# Side-chain changes in a nanobody modelled against a Chlorobium YbjN domain protein

The starting design is a 118-residue nanobody directed at a YbjN domain-containing protein from Chlorobium.

Target sequence: MRLAQLLEAFIEDIGWKDQLEIIEDEGISRLAVRLSVGNRSYRLMLEGYEMQHWLVLCLYAPFTVRASKFVDACMLFNFINSSYSYSGNISVADDGIICYKQIVDLDDTGAEIALIYNMLHAAVNMYERNADEIEDVAVNEARYEDVRKDIERKTDQSGLTENEG

Starting design: QVQLQESGGGLVQAGGSLRLSCAASGYISNIAPIGWYRQAPGKEREFVAAIILGRIRVYADSVKGRFTISRDNAKNTVYLQMNSLKPEDTAVYYCAALQLGDEVRRYWGQGTQVTVSS

The predicted pose of the binder on its target:
Amino acid sequence: MRLAQLLEAFIEDIGWKDQLEIIEDEGISRLAVRLSVGNRSYRLMLEGYEMQHWLVLCLYAPFTVRASKFVDACMLFNFINSSYSYSGNISVADDGIICYKQIVDLDDTGAEIALIYNMLHAAVNMYERNADEIEDVAVNEARYEDVRKDIERKTDQSGLTENEG
Amino acid sequence: QVQLQESGGGLVQAGGSLRLSCAASGYISNIAPIGWYRQAPGKEREFVAAIILGRIRVYADSVKGRFTISRDNAKNTVYLQMNSLKPEDTAVYYCAALQLGDEVRRYWGQGTQVTVSS
Repeated sequence: MRLAQLLEAFIEDIGWKDQLEIIEDEGISRLAVRLSVGNRSYRLMLEGYEMQHWLVLCLYAPFTVRASKFVDACMLFNFINSSYSYSGNISVADDGIICYKQIVDLDDTGAEIALIYNMLHAAVNMYERNADEIEDVAVNEARYEDVRKDIERKTDQSGLTENEG
Repeated sequence: QVQLQESGGGLVQAGGSLRLSCAASGYISNIAPIGWYRQAPGKEREFVAAIILGRIRVYADSVKGRFTISRDNAKNTVYLQMNSLKPEDTAVYYCAALQLGDEVRRYWGQGTQVTVSS
């Protein structure tokens, strides 16, 4: 199982070995851990789908979108996604769960654990820069228009000029 | 090529503190993990703490709240502040770093002994 081996190599040096589940009969490998970013604890899910050759990263916010806030949250997420500042996308499910997700198709390609670190780095950067505004819109009383300028300023200042590499 | 040199180990009373240092020669990626493992006599080497992504700190459950990992990029040095030490923390502590690229390379220091007396 190629993706299982990739995930095993990834966790070897960070102490998450007991958190990797390999479901051989379904061709799925799944790592689920918590990750502290700033003052918030996020759920990281990394999955390898052997049949599709997909590597999937999800980084779940520690709060959900209130029912009355869906429109504002969707507008904010679309604004963030359309900035091209991050390699994955943030979205909200019908139950209000917020996920930053990136799927990479590895069919006929090589992959090293560096790819996983790059994917994780983008996910962490998105939340580090935007989590306060996302929470204000999702949970509190802020509207999309109230926070858009703050997100736009942060993205222009940080994401494009402070990009690593 | 990377070389890692640990220092700061020694004998300390239970409840005491030590600070380990790992000086690195050569380039170490800011994204890849660098950190600490330990091995007690008759046991397998176990993860203690690492910095990933240059700033995300990961700890083994057994040391969380007592140990703090930090990095000084200007000195190319990683530190492990160990507080509230217990006899079960007695081990040889190893610095480890991962160099990412087309071929992943793992580097280990030679280790520094930490002994915690009751």

Numbering is sequential along each chain and follows no antibody scheme. All structures and effects come from computational prediction, with nothing measured in a laboratory.

The nanobody's CDR1 rests against the target's helical residues Tyr117 and His121. CDR2 extends along that helix to Glu128 and across to Leu35 on a strand, while CDR3 covers Ile113, Ala114 and Asp13. Framework residues meet the target's Asp13, Ile14 and Gly15.

Each step modifies the working design, meaning the best so far, and is compared with it. Changed residues are always the binder's.

## 1. Positions 56 and 98

Tyrosines go in place of Ile56 in CDR2 and Leu98 in CDR3, which contact the target's Leu35 and Asp13, respectively. The modelled variant is seemingly a much weaker binder and is set aside. It has no reliable placement on the target. Either aromatic ring may be too bulky, but their effects cannot be separated.

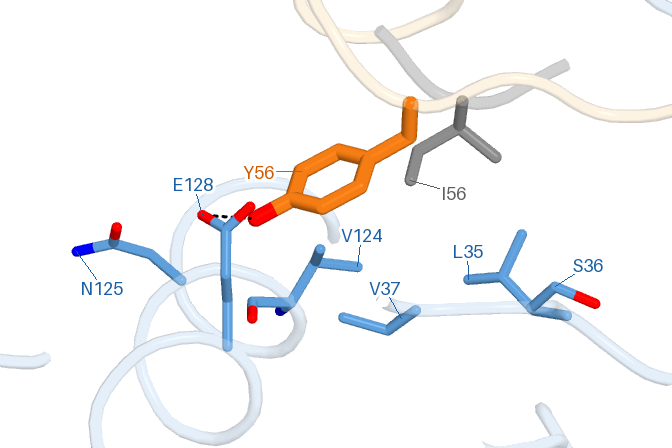
Tyrosine in place of Ile56 near target Leu35, Val37 and Val124, with the old side chain gray, the new one orange and target residues blue. Throughout, dashed lines are the polar contacts of just the one model drawn; a bond that most other predictions lack is treated as absent in the text.

## 2. Position 55

Valine goes in place of CDR2's Arg55, which hydrogen-bonds to the target's Asn125 and forms a salt bridge with Glu128. The predicted outcome is a large loss of binding, so arginine stays. The complex cannot be modelled with confidence, plausibly because a short, nonpolar side chain can supply neither interaction.

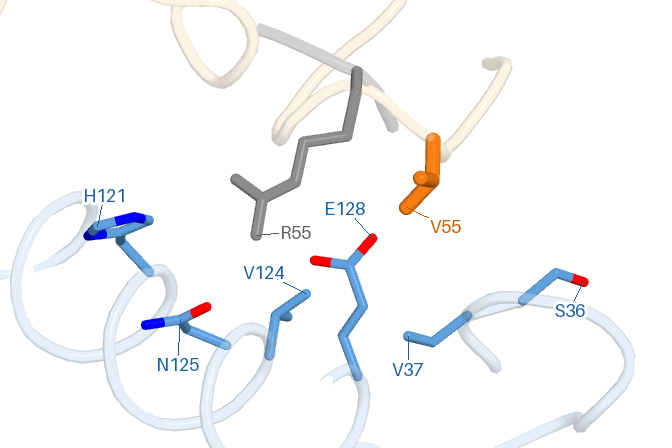
Valine in place of Arg55, with target His121, Asn125 and Glu128.

## 3. Position 102

Tyrosine goes in place of Asp102, a CDR3 residue that only grazes the target's Glu112. The change is predicted to help binding and enters the working design. Tyrosine also just brushes Glu112, so the contacts do not explain the gain.

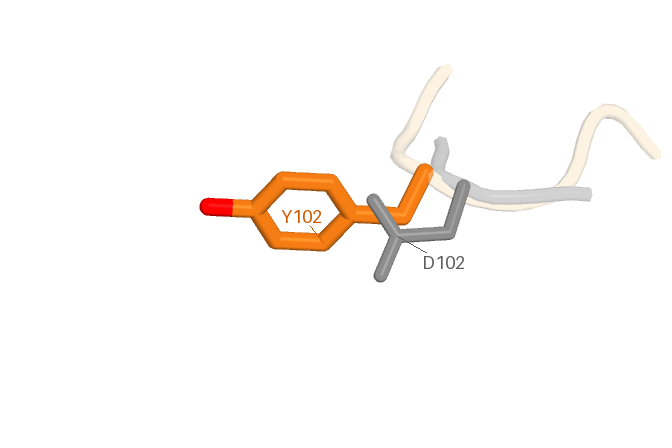
Tyrosine in place of Asp102, with no target residue near enough to draw.

## 4. Positions 33 and 104

Alanine goes in place of Pro33 in CDR1, and isoleucine in place of Val104 in CDR3. The old residues lie against the target's Tyr117 and Ile113, respectively. The pair is a keeper, with better predicted binding.

Ile104 retains the Ile113 contact, whereas Ala33 hardly reaches Tyr117. The binder's Ala32 and Leu53 now meet Tyr117, and its Ile52 meets Ile14, while some packing against the target's Asp13, His121 and Val124 is lost. The loops may settle more favorably, though neither change can be credited alone.

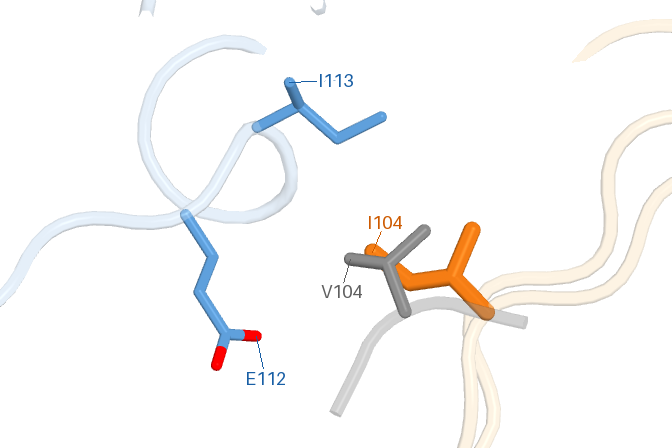
Isoleucine in place of Val104, with target Glu112 and Ile113.

## 5. Position 52

Leucine goes in place of CDR2's Ile52, which touches the target's Ile14 and Tyr117. The variant is expected to gain affinity and becomes the working design. Leu52 keeps only the Ile14 contact. Moving the side-chain branch away from the backbone may ease the fit, although the contacts alone do not account for the improvement.

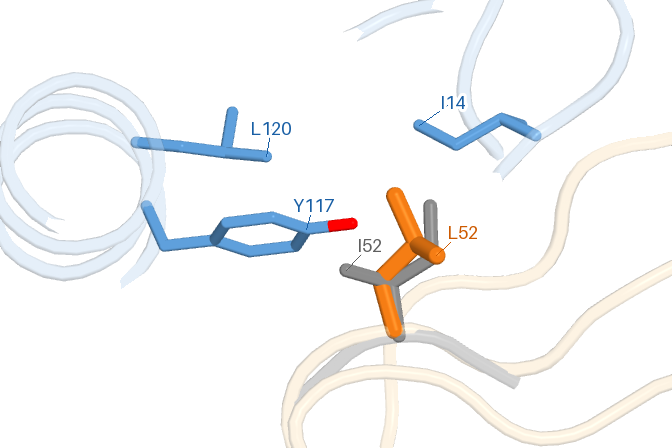
Leucine in place of Ile52, with target Ile14, Tyr117 and Leu120.

## 6. Position 106

Tyrosine goes in place of Arg106, the CDR3 residue salt-bridged to the target's Asp13. In the modelled complex, the variant appears to bind far more weakly, and arginine is retained. Tyr106 lies against Asp13 and hydrogen-bonds to it, suggesting that a neutral partner is a poor substitute for a positive charge here.

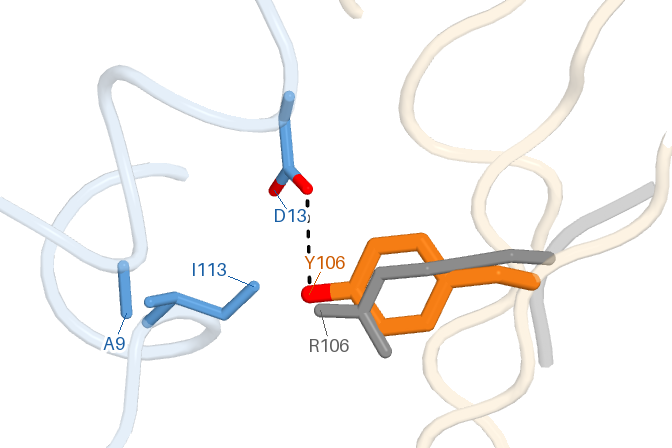
Tyrosine in place of Arg106, with target Ala9, Asp13 and Ile113.

## 7. Positions 57 and 58

In CDR2, tryptophan goes in place of Arg57 and leucine in place of Val58. Arg57 rests on the target's Ser36, pairs with it backbone to backbone, and hydrogen-bonds to the Gly38 backbone. Val58 contacts the target's Trp16 and Leu35. Against the working design, the computed result is a large loss, and neither change is kept.

Trp57 makes neither hydrogen bond and only skims Ser36, while Leu58 trades Leu35 for Ile14. A few contacts appear elsewhere, but the binder's Ile56 loses Val37. Together the changes probably loosen CDR2 from the target's strand.

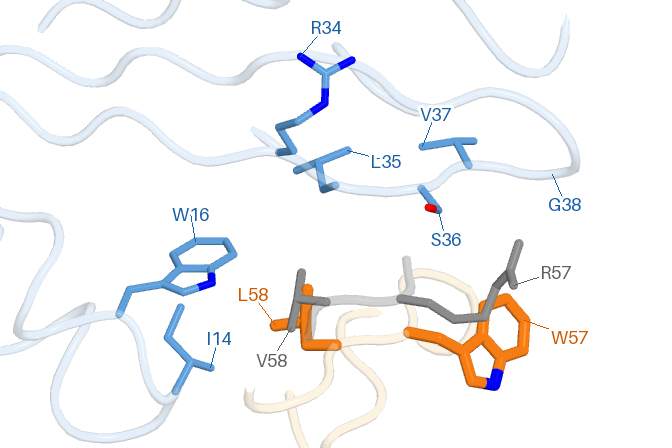
Tryptophan in place of Arg57 and leucine in place of Val58, with target Trp16, Leu35, Ser36 and Gly38.

## 8. Position 56

Glutamate goes in place of Ile56, which now nestles among the target's Leu35, Val37, Leu120 and Val124. This is predicted to hurt binding severely and is discarded. The nanobody sits differently, and Glu56 finds no lasting contact. A carboxylate is probably too costly to bury in this hydrophobic patch.

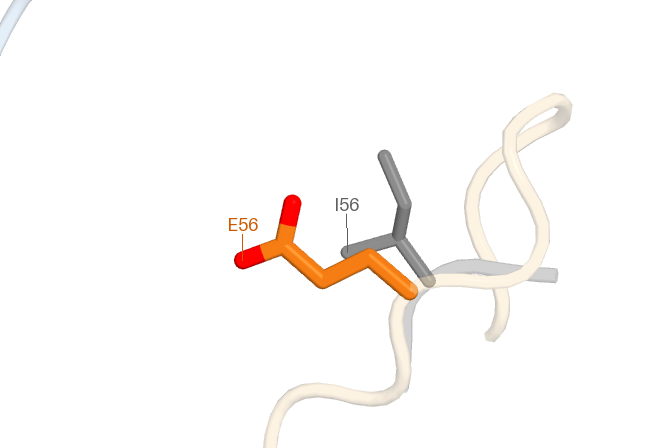
Glutamate in place of Ile56, with the old binder overlaid on the new pose and no target residue near enough to draw.

## 9. Positions 57 and 98

Lysine goes in place of Arg57, the partner of the target's Ser36 and Gly38, and asparagine in place of Leu98, which contacts the target's Asp13 and Tyr117. The variant is dropped, with far poorer predicted binding.

Lys57 keeps only the backbone bond to Ser36, and Asn98 scarcely reaches either partner. The binder's Val58 and Leu100 also lose Leu35 and Ile113, respectively. Thinner contact in both loops may be responsible, with each change's share unknown.

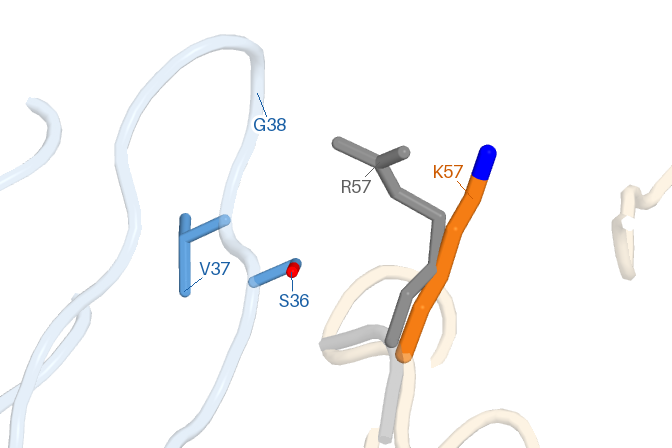
Lysine in place of Arg57, with target Ser36, Val37 and Gly38.

## 10. Position 55

Lysine goes in place of Arg55, which now hydrogen-bonds to the target's His121 and Asn125 and bridges to Glu128. The variant is expected to lose affinity and is not adopted.

Lys55 preserves the Asn125 and Glu128 interactions and touches Val124, but loses the His121 bond. The binder's Ile56 and Val58 also slip off Val37 and Leu35. Retaining length and charge probably softens the loss relative to valine, while arginine's broader head reaches more partners.

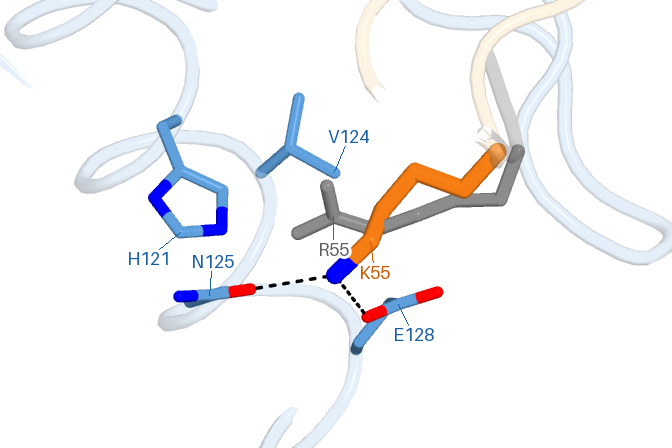
Lysine in place of Arg55, with target His121, Val124, Asn125 and Glu128.

## 11. Positions 53 and 56

Prolines go in place of CDR2's Leu53, which lies on the target's Tyr117, Leu120 and His121, and Ile56, which occupies the hydrophobic patch. As modelled, the variant looks a far weaker binder and is rejected. In an altered pose, the Pro53 backbone hydrogen-bonds to the target's Asn118, and Pro56 has no stable contact. The pair may both distort the loop and strip away packing.

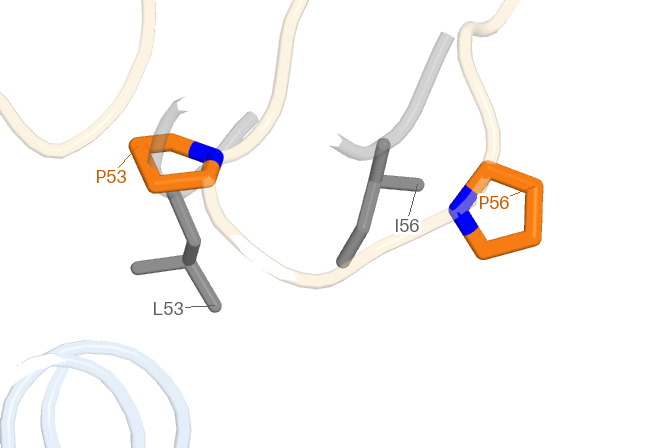
Prolines in place of Leu53 and Ile56, with the old binder overlaid on the new pose and no target residue near enough to draw.

## 12. Position 56

Aspartate goes in place of Ile56, the contact for the target's Leu35, Val37, Leu120 and Val124. The predicted outcome is a large loss, leaving the working design unchanged. The nanobody shifts, and Asp56 has no consistent partner. As with glutamate, the nonpolar surroundings seem to disfavor an acid.

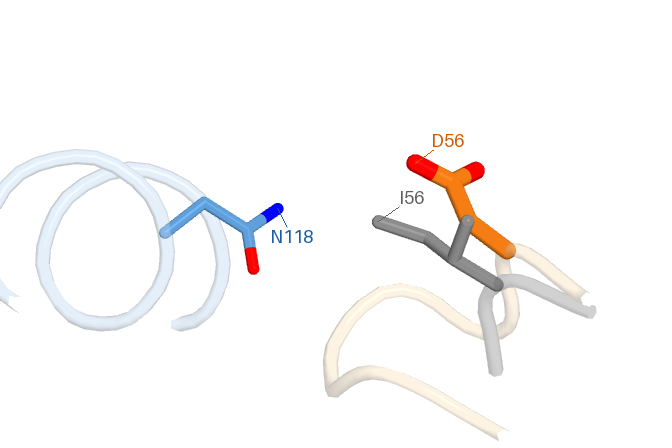
Aspartate in place of Ile56 near target Asn118, with the old binder overlaid on the new pose.

## 13. Position 55

Serine goes in place of Arg55, which engages the target's His121, Asn125 and Glu128. The change is computed to hurt binding greatly and is left out. Ser55 manages only a hydrogen bond to Glu128. Together with valine and lysine, this suggests that the site needs reach and positive charge.

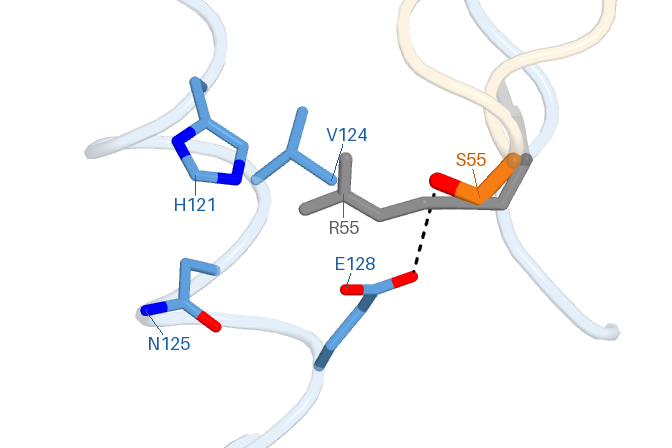
Serine in place of Arg55, with target His121, Asn125 and Glu128.

## 14. Position 58

Aspartate goes in place of Val58, which sits against the target's Trp16 and Leu35. This variant is dropped, being predicted to bind much worse. The binder repositions, with Asp58 hydrogen-bonding to the backbone of the target's Gly159. The original hydrophobic site likely accommodates a charge poorly.

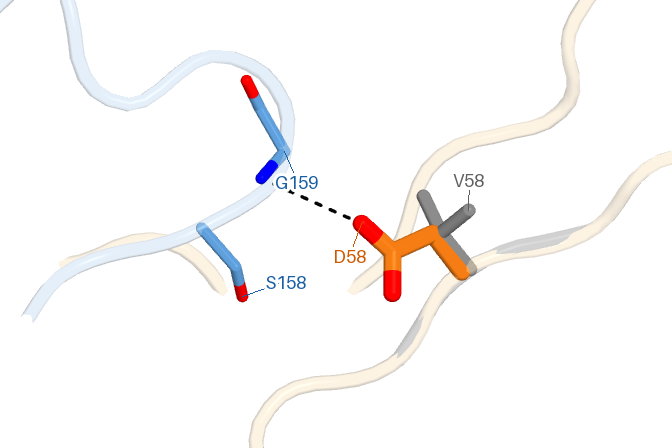
Aspartate in place of Val58 near target Ser158 and Gly159, with the old binder overlaid on the new pose.

## 15. Positions 56 and 100

Tyrosines go in place of Ile56, in the hydrophobic patch, and CDR3's Leu100, which covers the target's Ile113, Ala114 and Tyr117. The variant is expected to lose much of its affinity and is not carried forward. No dependable pose emerges. Crowding at position 56 would also fit step 1, but neither step isolates that change.

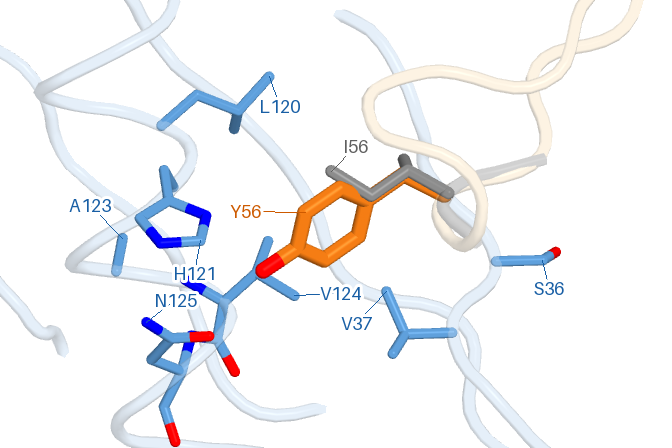
Tyrosine in place of Ile56 near target Val37, Leu120 and Val124, with the variant overlaid on the earlier design's pose.

## 16. Positions 101 and 102

Aspartates go in place of Gly101 and Tyr102, CDR3 residues with no persistent target contact. The modelled variant is seemingly no different as a binder, and the working design stands. Neither aspartate engages the target steadily. Since Asp102 returns here without evident cost, the gain in step 3 should not be read as a requirement for tyrosine.

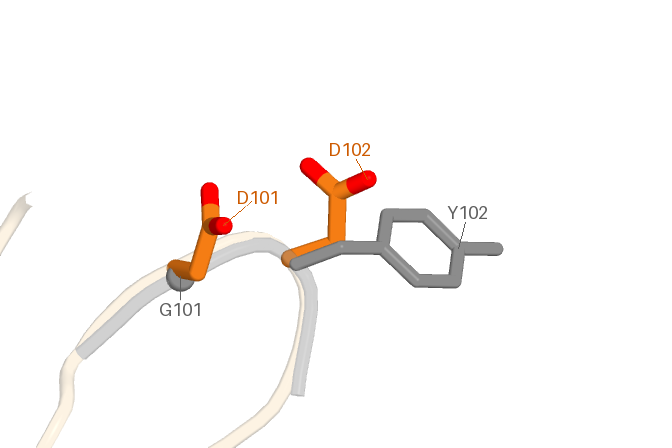
Aspartates in place of Gly101 and Tyr102, with no target residue near enough to draw.

## The resulting design and the target's preferences

The best design is the one from step 5, carrying Ala33, Leu52, Tyr102 and Ile104. Its interface is modelled confidently, and its predicted binding is far better than the starting design's.

Final design: QVQLQESGGGLVQAGGSLRLSCAASGYISNIAAIGWYRQAPGKEREFVAAILLGRIRVYADSVKGRFTISRDNAKNTVYLQMNSLKPEDTAVYYCAALQLGYEIRRYWGQGTQVTVSS

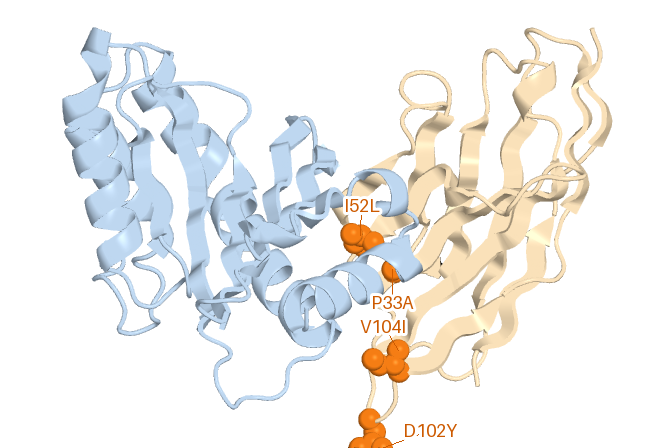
The final complex, with the target pale blue, the binder pale orange and side chains that differ from the start as orange spheres.

The predictions favor a hydrophobic CDR2 flanked by positive charges. The binder's Ile56 fits the patch formed by Leu35, Val37, Leu120 and Val124, and its Val58 meets Trp16 and Leu35. Leucine is preferred to isoleucine at position 52, against the target's Ile14. Arginine is favored at position 55, facing His121, Asn125 and Glu128, and at position 106, facing Asp13.

Paired changes give less direct support for keeping Arg57 along the target's strand, leucines at 53, 98 and 100 around its Tyr117, and Ala33 together with Ile104. Positions 101 and 102 appear comparatively permissive.

The models disfavor acids at binder positions 56 and 58, neutral residues at 55 and 106, and combinations that bring aromatic bulk or prolines into the contacting part of CDR2.